Mutating a minibinder against ribosome maturation factor RimM

The target is ribosome maturation factor RimM from a Bacillota bacterium.

Target sequence, possibly one domain of the protein: MNYYRIGRIMKPHGIRGAFKVFVETDFPQRFKDDKVITLEHKGERKDFPLEDVKFLNGGVVVLKVTGIESPEEATLYKNASLVIPEEELFPLDEDMFYEHELIGCRVLDGEKEIGSLKEIFFNGGTDVYVVESSEGKEIMIPAVKAFIKEINTDERTICVELIEGMME

Starting binder, 87 residues: STLYERFLEFLGGNEELKRAVERNLPALSPSLRAEIEDGVREIESADEVQRFFRSVRARVDDERVRRIIHQIQILIQYAFEQVEKQQ

Computed backbone of the complex, before any changes:
Amino acid sequence: MNYYRIGRIMKPHGIRGAFKVFVETDFPQRFKDDKVITLEHKGERKDFPLEDVKFLNGGVVVLKVTGIESPEEATLYKNASLVIPEEELFPLDEDMFYEHELIGCRVLDGEKEIGSLKEIFFNGGTDVYVVESSEGKEIMIPAVKAFIKEINTDERTICVELIEGMME
Amino acid sequence: STLYERFLEFLGGNEELKRAVERNLPALSPSLRAEIEDGVREIESADEVQRFFRSVRARVDDERVRRIIHQIQILIQYAFEQVEKQQ
Repeated sequence: MNYYRIGRIMKPHGIRGAFKVFVETDFPQRFKDDKVITLEHKGERKDFPLEDVKFLNGGVVVLKVTGIESPEEATLYKNASLVIPEEELFPLDEDMFYEHELIGCRVLDGEKEIGSLKEIFFNGGTDVYVVESSEGKEIMIPAVKAFIKEINTDERTICVELIEGMME
Repeated sequence: STLYERFLEFLGGNEELKRAVERNLPALSPSLRAEIEDGVREIESADEVQRFFRSVRARVDDERVRRIIHQIQILIQYAFEQVEKQQ
């Protein structure tokens, strides 16, 4: 089984053993769903349950894992590789997209263009698509398949199904 | 209520929706979570979901918390609407 590096441990973050990772994957959003991360350091691999992820600017994430609980422990892994097995290298679901691919797409409810995607924000729960209408109002759509029906980055369109209450 | 029981059954069969609801709840205080859970048990039609959650949001000053409550409303409202369509 081959392993591929998807990031490199930079330095400790905070006092609880979290650490900064320089991201080397095209699919950083995978960290929202990953249950376990694998660190390879000094020729050894070890799995750690993933407790939390925070996305920063510049291709950096902060990870908190079970089993690394202090800055001193996190420092032991400085320059370690964050790795995944080859079978997990690409997303299993081809619906995953980078934010920059989606910002500015036309948003359609059936045949009706309701606006353009202004922002995607992550609040610790579910991604929320923020759509700006032509009238300057914001429509907030949870990023689940109940509402997000199709994403076509070539045509720059996102098809949704709205329900009453999304425009409050 | 019977609608609430069918709502729970619907969520049990829709793992993505269930997880989306569950991921939003920890951001709320325990008292607010309990209020939402208790109110949802009392809902007797999908039309009541929007009114109930609007009243909850009206008492919250923190904009981030209001947005989280709104996301929970939308997810739960969808589930109740689906259950009502199935009779």

All structures and binding effects described here are computed predictions, and none has been measured.

Round 1 applies N24G+R54H+Q77N+E81Y to the starting binder, the first reference. N24 hydrogen-bonds to target N123, R54 pairs with target E168, Q77 lies against target I163, and E81 grazes it. The variant shows poorer predicted binding and is dropped. The N123 bond and the salt bridge disappear, and N77 still bonds to the backbone of target E164 but leaves I163. Any of these losses could contribute.

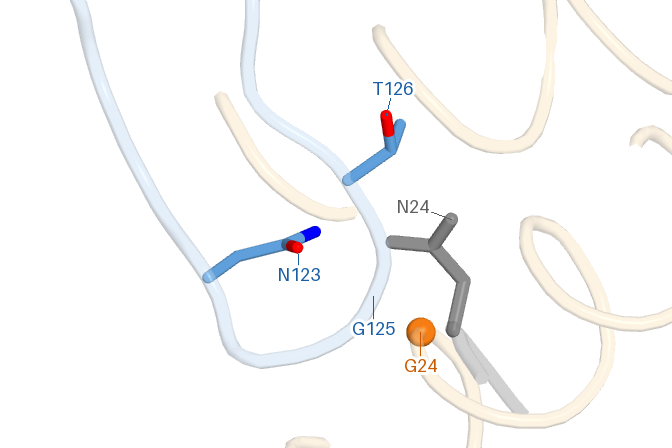
N24G beside target N123, G125 and T126, with the old side chain gray, the new one orange and target residues blue. These views use one predicted model apiece and draw its polar contacts as dashes; a bond that most other predictions lack is treated as absent in the text.

Round 2 tries A27L+Q50R+Q71M+I74L. A27 has no lasting partner, Q50 bonds to target E168, Q71 rests on target V128 and P142, and I74 sits among target P142, F147, I163, G165 and M166. The modelled interface is likely better than that of the reference, and this variant becomes the new reference. L27 reaches target N123 and G124, R50 pairs with target E164 and E168, M71 adds target M140, and L74 keeps the hydrophobic neighbours of I74. Wider nonpolar contact and complementary charge probably help, though no single mutation can be credited.

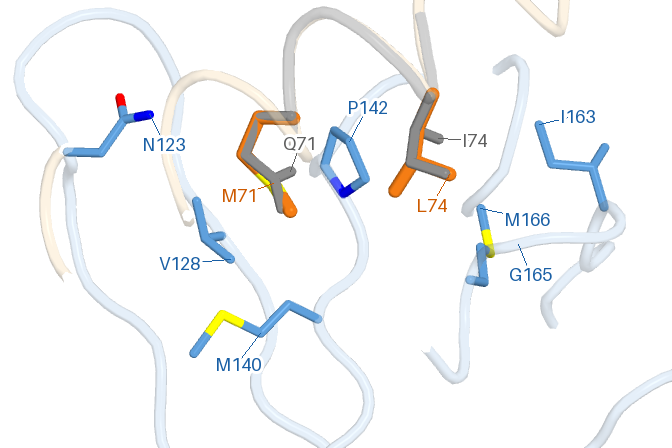
I74L+Q71M among target N123, V128, M140, P142, I163, G165 and M166.

Round 3 makes E16L+R23E+L27K+Y78F. E16 touches target V144 and K145, bonding to the latter's backbone. R23 and L27 line the target's N123 to G125 loop, and Y78 covers target A146, F147 and I163. In the prediction, the mutations appear to compromise binding severely, so the reference stays. L16 disengages, E23 only skims the loop, K27 bonds to its backbone, and F78 loses I163. The cost may be spread over several sites.

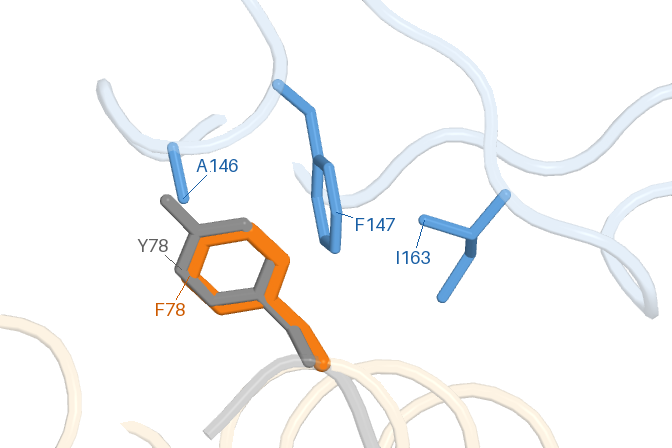
Y78F with target A146, F147 and I163.

Round 4 introduces R23M+R54A+R57L+L74F. R23 touches target G125, R54 and R57 both pair with target E168, and L74 occupies the hydrophobic patch around target F147. The set is predicted to render the binder far less potent than the reference, and is discarded. M23 keeps its contact and F74 reaches further, to target M140, I141 and L162, but E168 loses its salt bridges, including that from binder R50. Lost charge pairing or the bulk of the ring may be responsible.

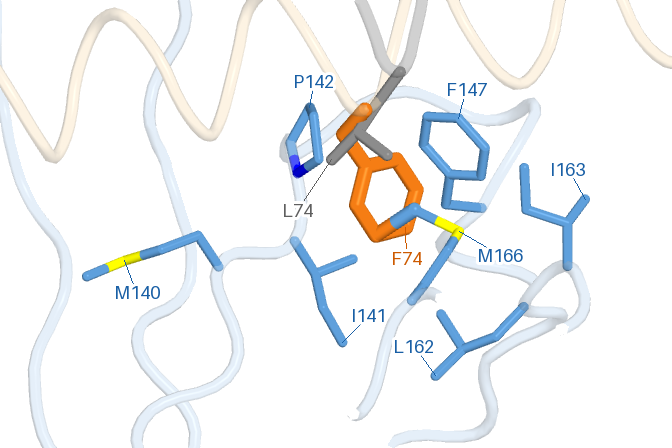
L74F amid target M140, I141, P142, F147, L162, I163 and M166.

Round 5 tests Y78D+E81P, replacing the tyrosine over target A146, F147 and I163 and the glutamate at the edge of I163. Computed binding trails that of the reference by a wide margin, and neither mutation is kept. D78 retains only F147, and P81 has no stable contact. A carboxylate probably suits this nonpolar surface poorly, and proline may disturb the binder's helix.

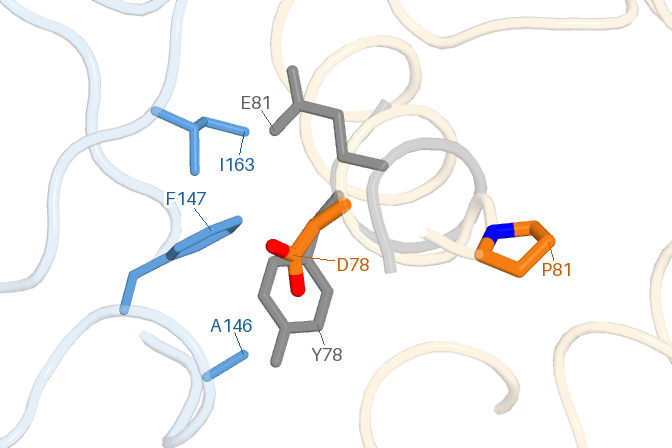
Y78D+E81P near target A146, F147 and I163, with the old binder laid onto the new pose.

Round 6 brings E16F+M71E. E16 holds the backbone of target K145, and M71 spans target V128, M140 and P142. The variant shows much poorer predicted binding and is set aside. F16 finds no steady partner, while E71 bonds to target N123 and leaves M140. Phenylalanine cannot replace the glutamate's hydrogen bond, and a charge beside V128 and P142 is probably costly to desolvate.

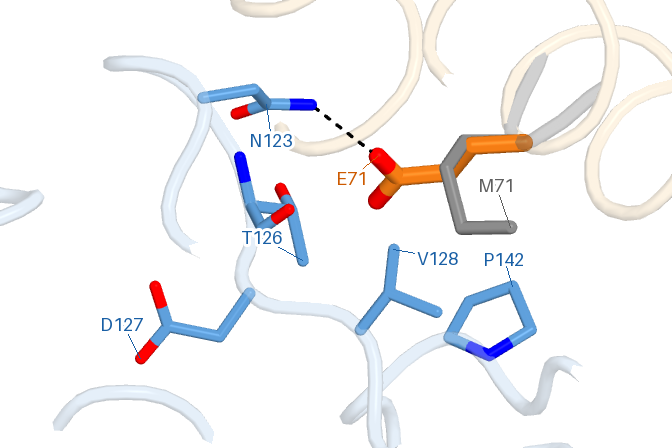
M71E with target N123, T126, D127, V128 and P142, the old binder overlaid on the new pose.

Round 7 tries E16Y+Y78M, changing the residues that meet target V144 and K145 and target A146, F147 and I163, respectively. The modelled interface is likely far worse than that of the reference, which stands. Y16 touches target F27, L89, F90 and K145 without the backbone bond, and binder E15 comes near target D26. M78 keeps the tyrosine's partners, so the missing bond and the neighbouring negative charges are plausible causes.

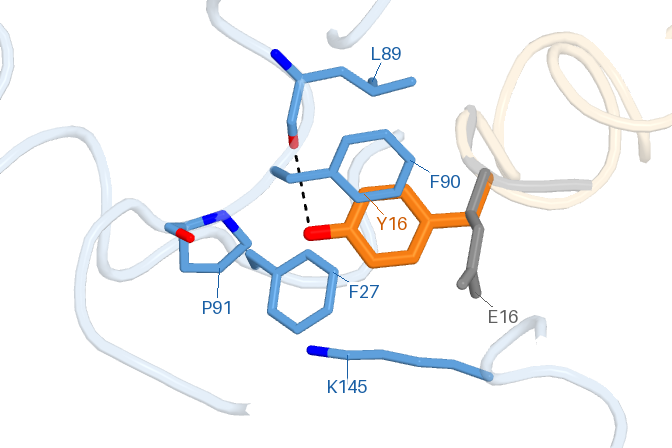
E16Y with target F27, L89, F90, P91 and K145, the old binder overlaid on the new pose.

Round 8 makes L27Q+L74M. L27 lies along target N123 and G124, and L74 meets target P142, F147, I163 and M166. The pair appears neutral in the prediction and is not adopted. Q27 bonds to the backbone of N123, and M74 trades P142 for target G165. Both sites seem to accept a substitute that preserves similar contact.

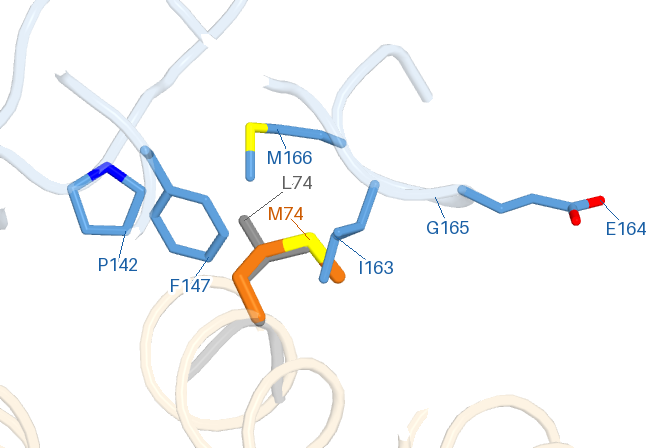
L74M with target P142, F147 and I163 to M166, the old binder overlaid on the new pose.

Round 9 combines E16G+R23K+R54F+L74Q, at residues that touch target V144 and K145, G125, E168 and the hydrophobic patch, in that order. These mutations are expected to leave the binder much less potent, and the reference remains. K23 stays on G125, but G16 and F54 lose their partners. Q74 bonds to the backbone of target M140 while giving up target F147 and I163. The new polar contacts probably cannot repay these losses.

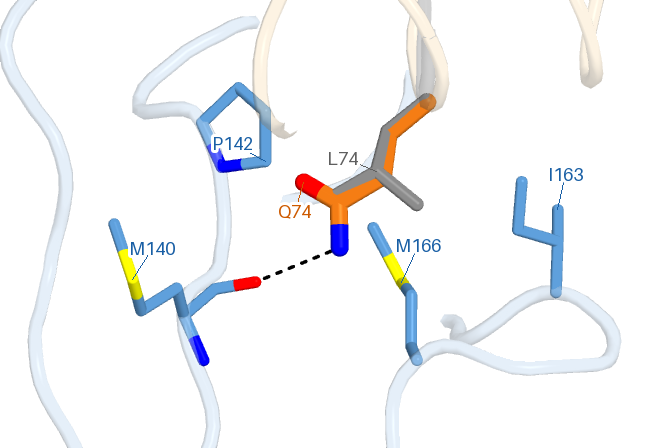
L74Q with target M140, P142, I163 and M166, the old binder overlaid on the new pose.

Round 10 tests I68R+Y78I. I68 only brushes target N123, whereas Y78 covers target A146, F147 and I163. Predicted binding resembles that of the reference, which is retained. R68 makes no lasting contact, and I78 covers the same residues as the tyrosine. This suggests that position 78 needs nonpolar coverage more than a ring or a hydroxyl.

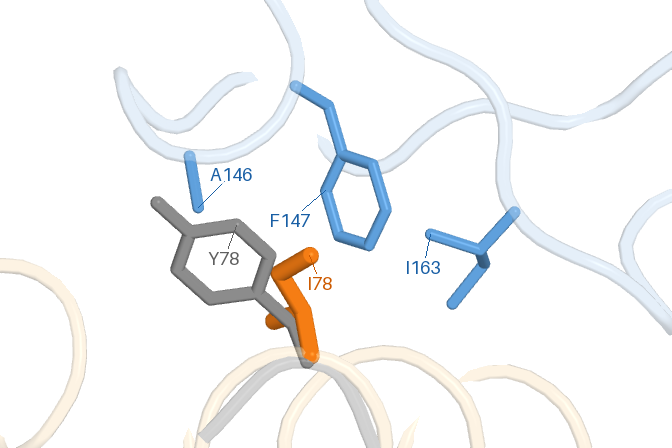
Y78I with target A146, F147 and I163, the old binder overlaid on the new pose.

Round 11 introduces L75M+Q77M. L75 touches target P142 and V144, while Q77 rests on target I163 and bonds to the backbone of target E164. The variant shows essentially unchanged predicted binding and is not carried forward. M75 keeps only P142, and M77 lies against I163 and E164. Packing by a long side chain may stand in for the hydrogen bond.

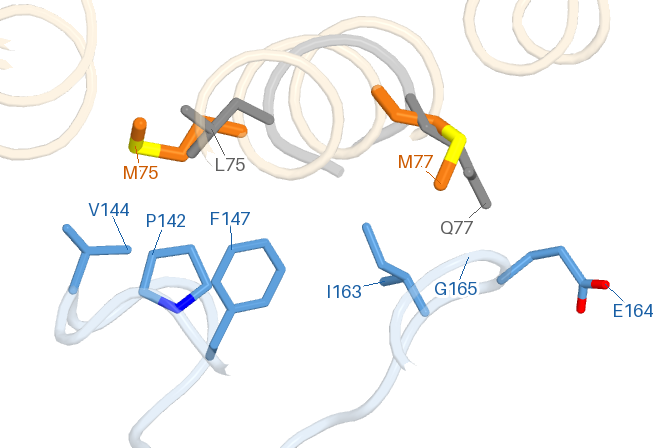
L75M+Q77M beside target P142, V144, F147, I163, E164 and G165.

Round 12 applies R54D+R57M+L75I+E81L. Both arginines pair with target E168, L75 touches target P142 and V144, and E81 grazes target I163. The computed interface is likely much worse than that of the reference, and the set is dropped. L81 settles on I163, but I75 loses V144, and D54 and M57 have no steady partners. Removing two positive charges and adding a negative one near the target's acidic end is a plausible cause.

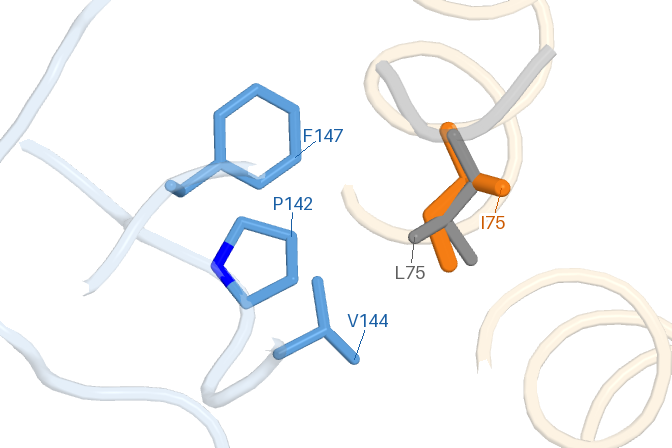
L75I beside target P142, V144 and F147.

Round 13 tries N24A+R57L+R67I+L75F. N24 bonds to target N123, R57 pairs with target E168, R67 leans on target M140, and L75 meets target P142 and V144. The mutations appear to weaken predicted binding greatly, leaving the reference in place. I67 keeps M140 and F75 adds target F147, but A24 and L57 disengage, and the binder shifts, with L27 and R54 losing their partners too. The larger ring or the lost polar anchors could drive that shift.

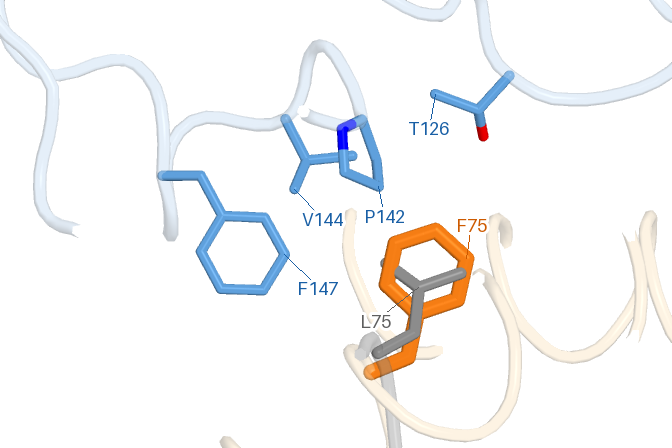
L75F beside target T126, P142, V144 and F147.

Round 14 makes I68Y+L74I+L75I+Y78R. I68 brushes target N123, and the other three cover the nonpolar surface that includes target P142, V144, A146 and F147. Modelled binding falls far behind that of the reference, which stays. Y68 bonds to the backbone of N123, I74 keeps the leucine's partners, and I75 loses V144. R78 pairs with target E161 but leaves A146 and approaches target K149. Repulsion and thinner packing may outweigh the new bonds.

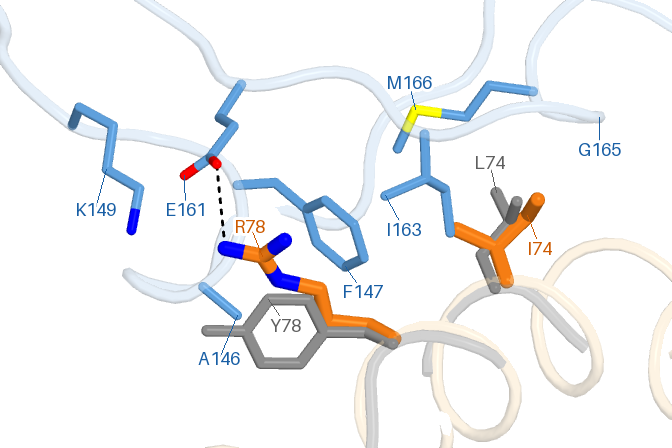
L74I+Y78R among target A146, F147, K149, E161, I163, G165 and M166.

Round 15 tests L74M+Q77S. L74 sits in the target's hydrophobic patch, and Q77 contacts target I163 and E164. The variant shows poorer predicted binding and is not kept. M74 retains the patch, whereas S77 hardly reaches I163 and loses the backbone bond. Since L74M was part of a neutral pair in round 8, the short serine is the likelier cause.

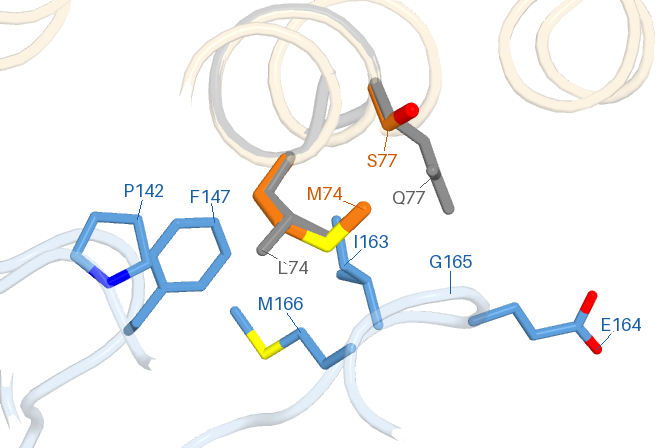
L74M+Q77S with target P142, F147 and I163 to M166, the old binder overlaid on the new pose.

Round 16 introduces H70Y+E81I. H70 bonds to the backbone of target G165 and touches target M166 and E168, while E81 grazes target I163. The predicted interface is likely better than that of the reference, and both mutations are kept. I81 now rests on I163, a nonpolar match that may account for the gain. Y70 makes only glancing contact, and binder R57 loses its salt bridge, so the contacts do not explain any benefit from the tyrosine.

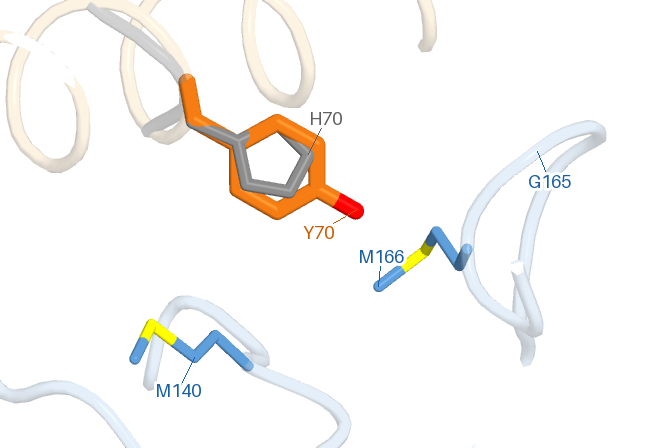
H70Y with target M140, G165 and M166, the old binder overlaid on the new pose.

The best design carries A27L+Q50R+H70Y+Q71M+I74L+E81I, from rounds 2 and 16. It is predicted to bind far better than the starting binder, and its interface is modelled with confidence.

Final sequence: STLYERFLEFLGGNEELKRAVERNLPLLSPSLRAEIEDGVREIESADEVRRFFRSVRARVDDERVRRIIYMIQLLIQYAFIQVEKQQ

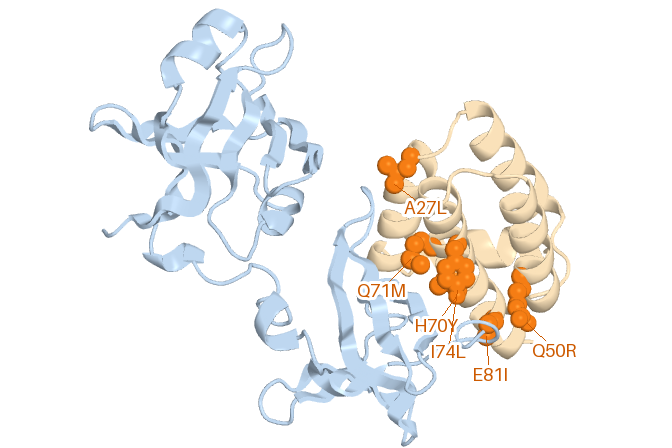
The whole final complex, with the target pale blue, the binder pale orange and side chains that differ from the start as orange spheres.

The predictions favor a nonpolar helix face against target V128, M140, P142, F147, I163 and M166. Binder M71, L74, L75, Y78 and I81 supply it, and methionine at 74 or 75 and isoleucine at 78 appear tolerated. Position 77 seems to need a side chain long enough to reach target I163, such as glutamine or methionine. Around this core, the favored binder keeps E16 on the backbone of target K145, R23, N24 and L27 along the target's N123 to T126 loop, and arginine, notably R50, facing target E164 and E168.

The predictions disfavor variants that replace binder E16, put charge at 71 or 78, place glutamine at 74 or phenylalanine at 74 or 75, shorten residue 77, put proline at 81, or remove the arginines at 54 and 57. Because these mutations all came in combinations, each warning is an inference.